Designing a nanobody against ribonuclease H

The target is ribonuclease H from Myxococcota: MDPIIAYTDGACSGNPGPAGVGVVLVCGDKRKEISAYIGEGTNNIAELMAVAHALEAIKDRAREVVIYTDSSYAIGVLSKGWKAKANVELIAKMRALAAGFSNLRFQWVRGHSGIVENERCDELAREAVKRRS

The starting nanobody, numbered sequentially along its chain, is: EVQLVESGGGLVQPGGSLRLSCTASGMTGPIDIMGWYRQAPGNQRELAATISFFGLKNYADSVKGRFTISRDKNTVYLQMNSLKPEDTAVYYCHLRLRGESGSNANYWGQGTQVTVSS

This is the structural model for those sequences.
Amino acid sequence: MDPIIAYTDGACSGNPGPAGVGVVLVCGDKRKEISAYIGEGTNNIAELMAVAHALEAIKDRAREVVIYTDSSYAIGVLSKGWKAKANVELIAKMRALAAGFSNLRFQWVRGHSGIVENERCDELAREAVKRRS
Amino acid sequence: EVQLVESGGGLVQPGGSLRLSCTASGMTGPIDIMGWYRQAPGNQRELAATISFFGLKNYADSVKGRFTISRDKNTVYLQMNSLKPEDTAVYYCHLRLRGESGSNANYWGQGTQVTVSS
């Protein structure tokens, strides 16, 4: 069975400011995109929410899932056990959501590295901020 | 076809309360986000409050502490307390479905007028 690969990126116009998320989900030959405005937020909130939208979109939670993000903050609090000093309630909800997946891992990717799916997530997130929906 | 039925708007004095509701039907997939956006004359439509599938709530700073969003199945509620004249706007129910992509995943109600005036 093909793994689900999710590329995620958050955008925020100011910090804090209007924030959006972009997600690209790939499974074999299938591809889906998400572009969603999340209202006022911080860069870190936008990155966390991008991962949340990716996880929510995945119905088959027993399948191998890999989440790509350029956020060391998101990796730290969701996969490396960093203590949550801010965004405590959001992180607790995301950890509970992640626990429902039987084969989930996170992979860091350098932002603006030329990876097509990552660049598309940036576009989707920025479009959401501009659209405000 | 997707339908959003809104109710609960009206005229209220400053400091008053209103409760909006919106029921979604005809969806082709599971709900991702429901919520409320608002638009005053001459302004852009802005997010007021949303609630995600797993219960994550998001509020505009201008309404935080005064508005409370909740959801029961396909119905979203917005309890608006301590209303101010600047809350005057048309409030639009918003629905986003999972499995759709880009801007095409967003659905909007017809809007309900909220007017806060002394």

Every structure and outcome here comes from computational prediction, and none from measurement.

The first variant is P30W/R96Y/G99E. Binder Pro30 has no consistent partner, Arg96 hydrogen-bonds to the backbone of target Ser35 and rests on Ala36, and binder Gly99 grazes target Lys32. With these changes, the binder is predicted to engage the target less well. No reliable pose emerges, so no single change can be blamed, and the starting sequence remains the working design.

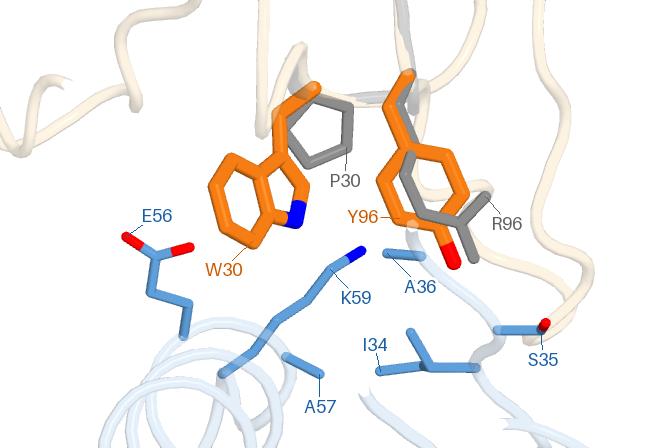
R96Y and P30W laid onto the earlier pose near target Ser35, Ala36 and Glu56, with old side chains gray, new ones orange and target residues blue. These views use one predicted model apiece and draw its polar contacts as dashes; the text counts only contacts that most of the models share.

D32K/E100Y replaces two acidic binder residues: Asp32, close to the likewise negative target Glu56, and Glu100, which brushes target Glu33. The pair seems to hurt predicted binding. Relieving charge repulsion sounds helpful, but the variant cannot be placed with confidence and the cause stays unclear.

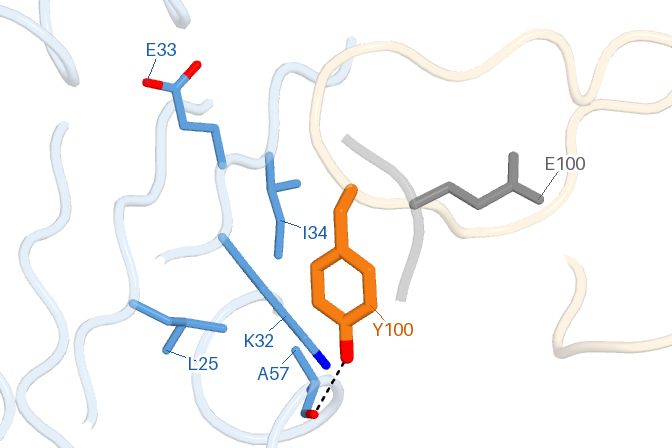
E100Y near target Lys32, Glu33 and Ile34.

I33R changes a CDR1 isoleucine that lies against target His53. The variant is predicted to be a worse binder than the working design. Its pose is uncertain, though a long, charged side chain may fit poorly where a compact, nonpolar one meets the helix.

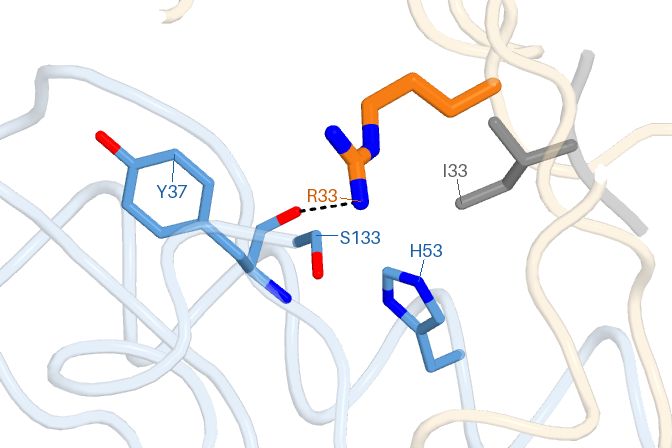
I33R with target Tyr37, His53 and Ser133.

Next comes N58Y in CDR2, where the asparagine hydrogen-bonds to the backbone of target Ile38. The computed outcome for binding is a decline. There is no dependable pose to inspect, but tyrosine is probably too long to make the same bond.

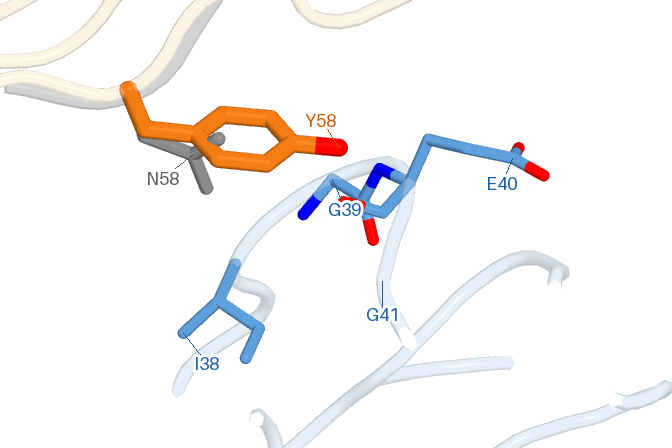
N58Y laid onto the earlier pose beside target Ile38, Gly39 and Glu40.

T50I/R96H changes binder Thr50, which has no regular contact, and Arg96, which sits on target Ser35 and Ala36. If the binder takes on both, its predicted engagement is greatly enhanced, and this becomes the working design. Ile50 reaches target Ile38, while His96 keeps the arginine's contacts. Binder Asn58 adds a bond to the backbone of target Glu40, and binder Asp61 no longer sits near that residue's like charge. The binder may simply seat better along the strand, though neither change is tested alone.

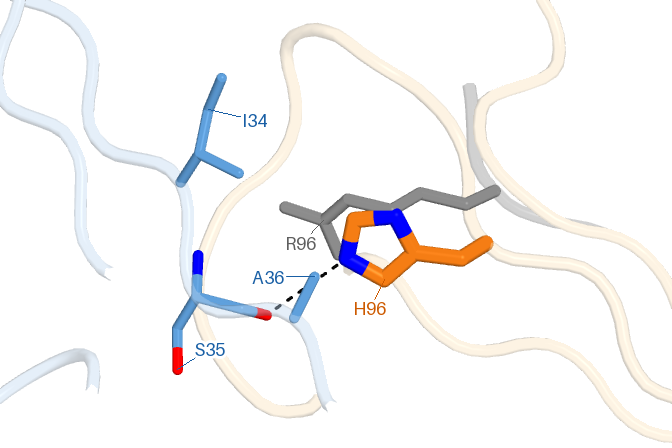
R96H beside target Ile34, Ser35 and Ala36.

S52F replaces a CDR2 serine that only skims target Met49. It seems to help predicted binding and is carried forward. Phe52 lies against target Ile38, Met49 and His53, while binder Leu56 gives up its contact with that methionine. The ring probably fills a largely nonpolar space between strand and helix that serine leaves open.

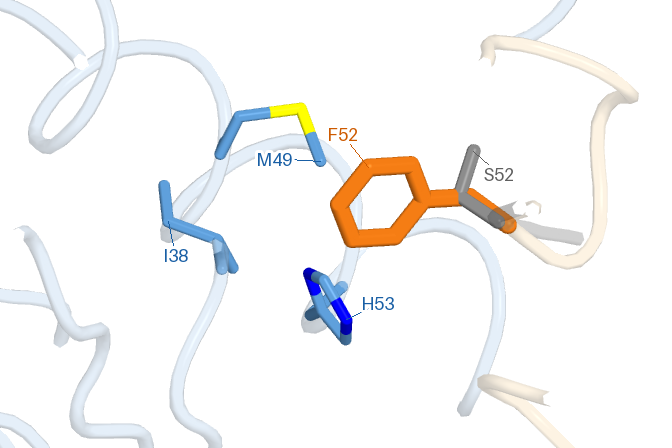
S52F among target Ile38, Met49 and His53.

F53R changes the neighboring binder ring, which rests on target Ala52, His53 and Glu56. In the model, it looks like neither a better nor a worse binder, so Phe53 stays. Arg53 forms a salt bridge with target Glu56, and binder Phe54 gains that same partner but leaves target Leu90 and Lys93. The new charge pair and the lost packing may cancel.

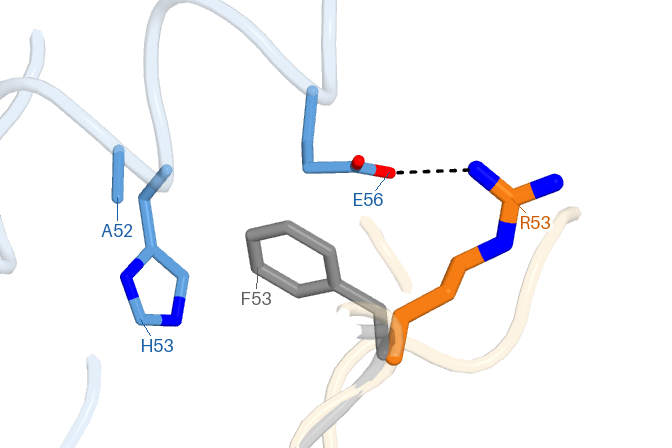
F53R with target Ala52, His53 and Glu56.

F52M/F53Y/S103L changes both rings, which together cover target Ile38 and the helix from Met49 to Glu56, plus binder Ser103, which grazes target Arg131. The result is a decline in predicted binding. Met52 misses target His53, Tyr53 misses target Ala52, and Leu103 finds no lasting partner. Neighboring binder residues rearrange, with Phe54 trading target Met49 for Met94 and Leu97. A looser fit on the helix is plausible, but Leu103 may also contribute.

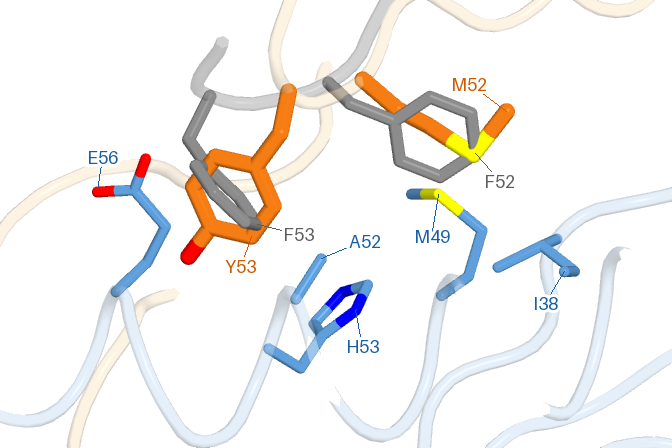
F53Y and F52M near target Ile38, Met49, Ala52, His53 and Glu56.

S103Y changes only that CDR3 serine at the edge of target Arg131. With tyrosine there, engagement is expected to be impaired. Tyr103 just brushes target Glu33, and binder Asp32 gains a hydrogen bond to target His53. These contacts do not explain the decline.

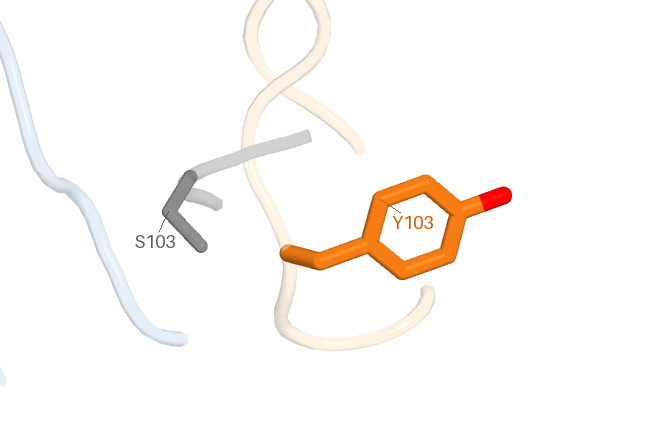
S103Y with the old binder laid onto the new pose and no target residue close enough to draw.

F52Q/H96W/G99N alters binder Phe52, between target Ile38, Met49 and His53; binder His96, on target Ser35 and Ala36; and binder Gly99, now without a stable contact. The combination seems to hurt predicted binding severely. Gln52 retains only target Ile38. Trp96 touches target Ile34 and Ala36 but loses the Ser35 bond, and other CDR2 contacts shift. A polar group in a nonpolar space and extra bulk against the strand could both be costly.

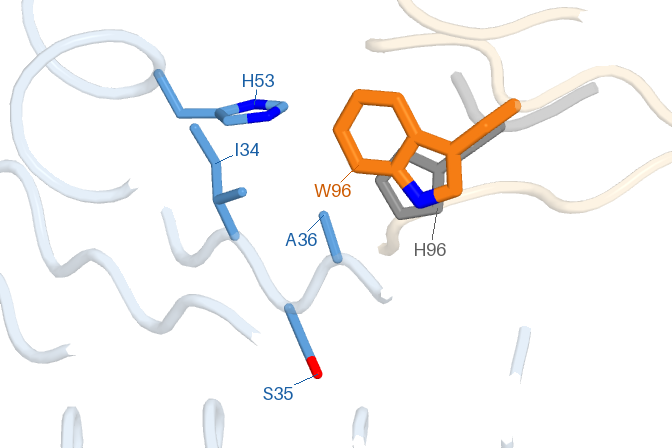
H96W with target Ile34, Ser35, Ala36 and His53.

R98L replaces a CDR3 arginine lying across target Ile34, Glu56 and Ala57. The variant looks like a better binder in the model and becomes the working design. Leu98 keeps all three partners. Binder Asp32 gains a hydrogen bond to target His53, and binder Phe53 and Leu56 reach target Leu97 and Lys93, respectively. The site apparently needs mostly hydrocarbon, which leucine supplies without the cost of partly burying a charge.

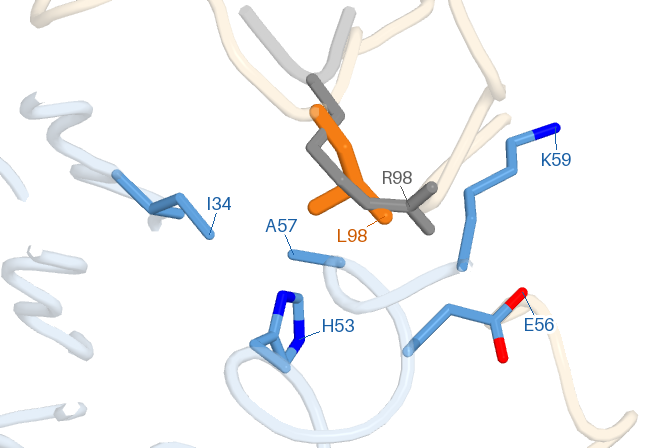
R98L near target Ile34, Glu56 and Ala57.

The change N104T falls on a CDR3 asparagine with no persistent target contact. Predicted binding stays about the same, and the change is not kept. Thr104 finds no partner either, which probably accounts for the result.

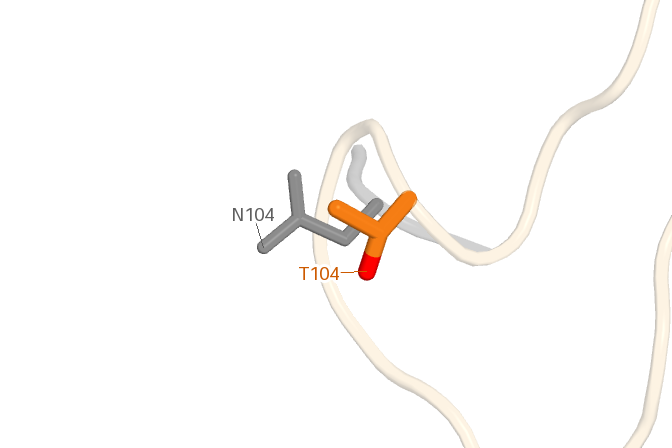
N104T, with no target residue near enough to show.

D32H/F52S changes binder Asp32, which touches and hydrogen-bonds to target His53, and binder Phe52, currently on target Ile38 and Met49. If the binder takes on this pair, its predicted engagement is sharply impaired. His32 keeps the bond and adds target Ile34, but Ser52 hardly reaches target Met49, and binder Leu56 leaves target Glu89 and Lys93. Given the earlier gain from S52F alone, losing the ring is the likelier cause.

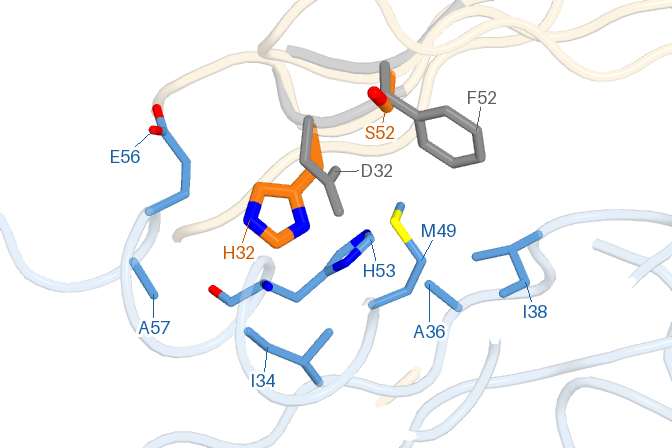
D32H and F52S with target Ile34, Ile38, Met49 and His53.

F52K/N58K replaces the same ring along with binder Asn58, which bonds to the backbone of target Ile38 and Glu40. This seems to hurt modelled binding badly. The binder adopts a different pose in which neither lysine holds a contact. Removing a nonpolar anchor and two hydrogen bonds together probably undoes the original fit.

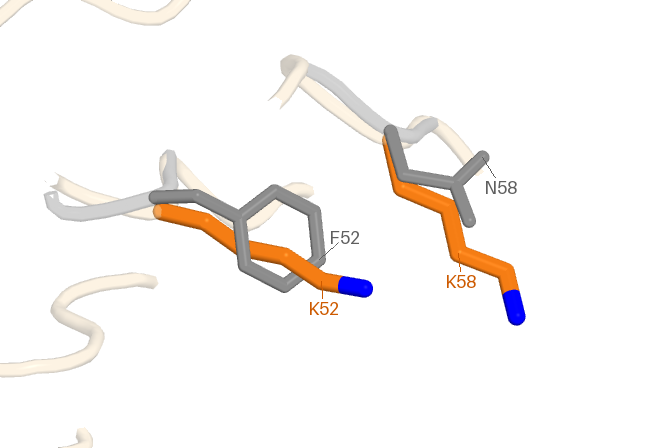
F52K and N58K with the old binder laid onto the new pose and no target residue within drawing range.

P30K changes a CDR1 proline in slight contact with target Lys59. The variant is predicted to bind about as well as the working design, which keeps its proline. Lys30 hydrogen-bonds to the backbone of target Glu56 but also approaches the positive target Arg61, so repulsion may offset the gain.

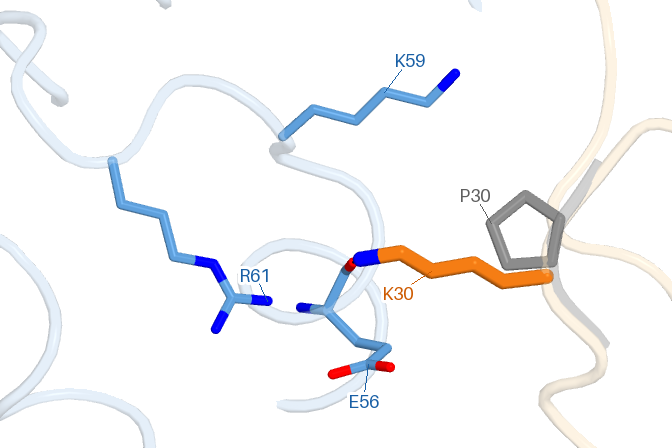
P30K near target Glu56, Lys59 and Arg61.

I50V shortens the binder isoleucine that rests on target Ile38. The computed outcome is essentially no change in binding, and Ile50 stays. Val50 loses that contact, and binder Leu56 leaves target Lys93. This suggests that neither contact matters much by itself.

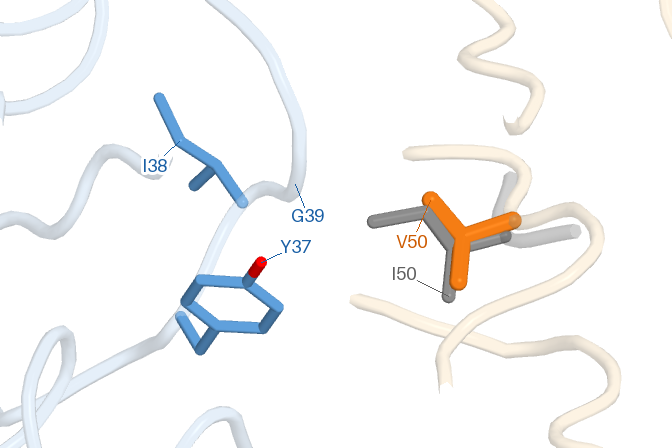
I50V beside target Tyr37, Ile38 and Gly39.

D32L/H96L/N104T changes binder Asp32, bonded to target His53; binder His96, on target Ser35 and Ala36; and the unengaged binder Asn104. With all three, engagement is predicted to be enhanced, and they are kept. Leu32 lies against target Ile34 and His53, and Leu96 stays on target Ala36. Thr104 takes over the bond to the backbone of target Ser35 and touches Ile34, and both it and binder Gly102 pair backbone to backbone with target Glu33. Binder Phe53 and Leu98 lose target Leu97 and Glu56, respectively. Since N104T alone is neutral, the leucines may let CDR3 settle along the strand, though their separate effects are unknown.

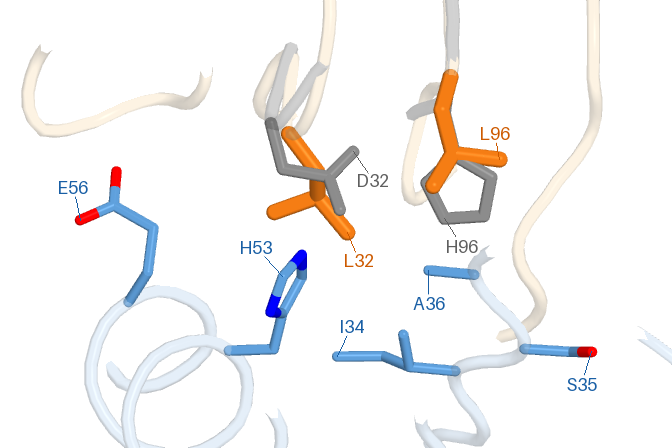
D32L and H96L with target Ile34, Ser35, Ala36 and His53.

That variant is the best overall. It carries D32L/T50I/S52F/R96L/R98L/N104T, has a confidently modelled interface and is predicted to bind far better than the start.

Its sequence is: EVQLVESGGGLVQPGGSLRLSCTASGMTGPILIMGWYRQAPGNQRELAAIIFFFGLKNYADSVKGRFTISRDKNTVYLQMNSLKPEDTAVYYCHLLLLGESGSTANYWGQGTQVTVSS

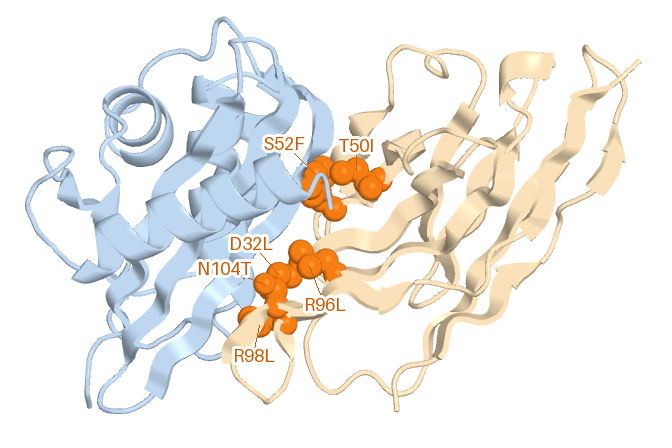
The final complex, with the target pale blue, the binder pale orange and side chains that differ from the start as orange spheres.

Against this target, the predictions favor nonpolar side chains over the surface where strand meets helix. The clearest case is binder Phe52, spanning target Ile38, Met49 and His53. Binder Phe53, Phe54 and Leu56 extend the cover across the helices, and leucine is preferred to arginine at binder position 98, beside target Ile34 and Ala57. Leucines at binder positions 32 and 96 fit the pattern, although their support comes from a combined change. Binder position 50 accepts isoleucine or valine, and 53 tolerates arginine.

The favored polar contacts run mostly to the target's backbone: binder Asn58 to target Ile38 and Glu40, and binder Gly102 and Thr104 to the target strand from Glu33 to Ser35. On the binder, the predictions argue against arginine at 33 and tyrosine at 58 or 103. Every variant that removes Phe52 or puts tyrosine or tryptophan at 96 also fares worse, though always alongside other changes. No variant that introduces lysine or arginine improves predicted binding, even when it forms a salt bridge.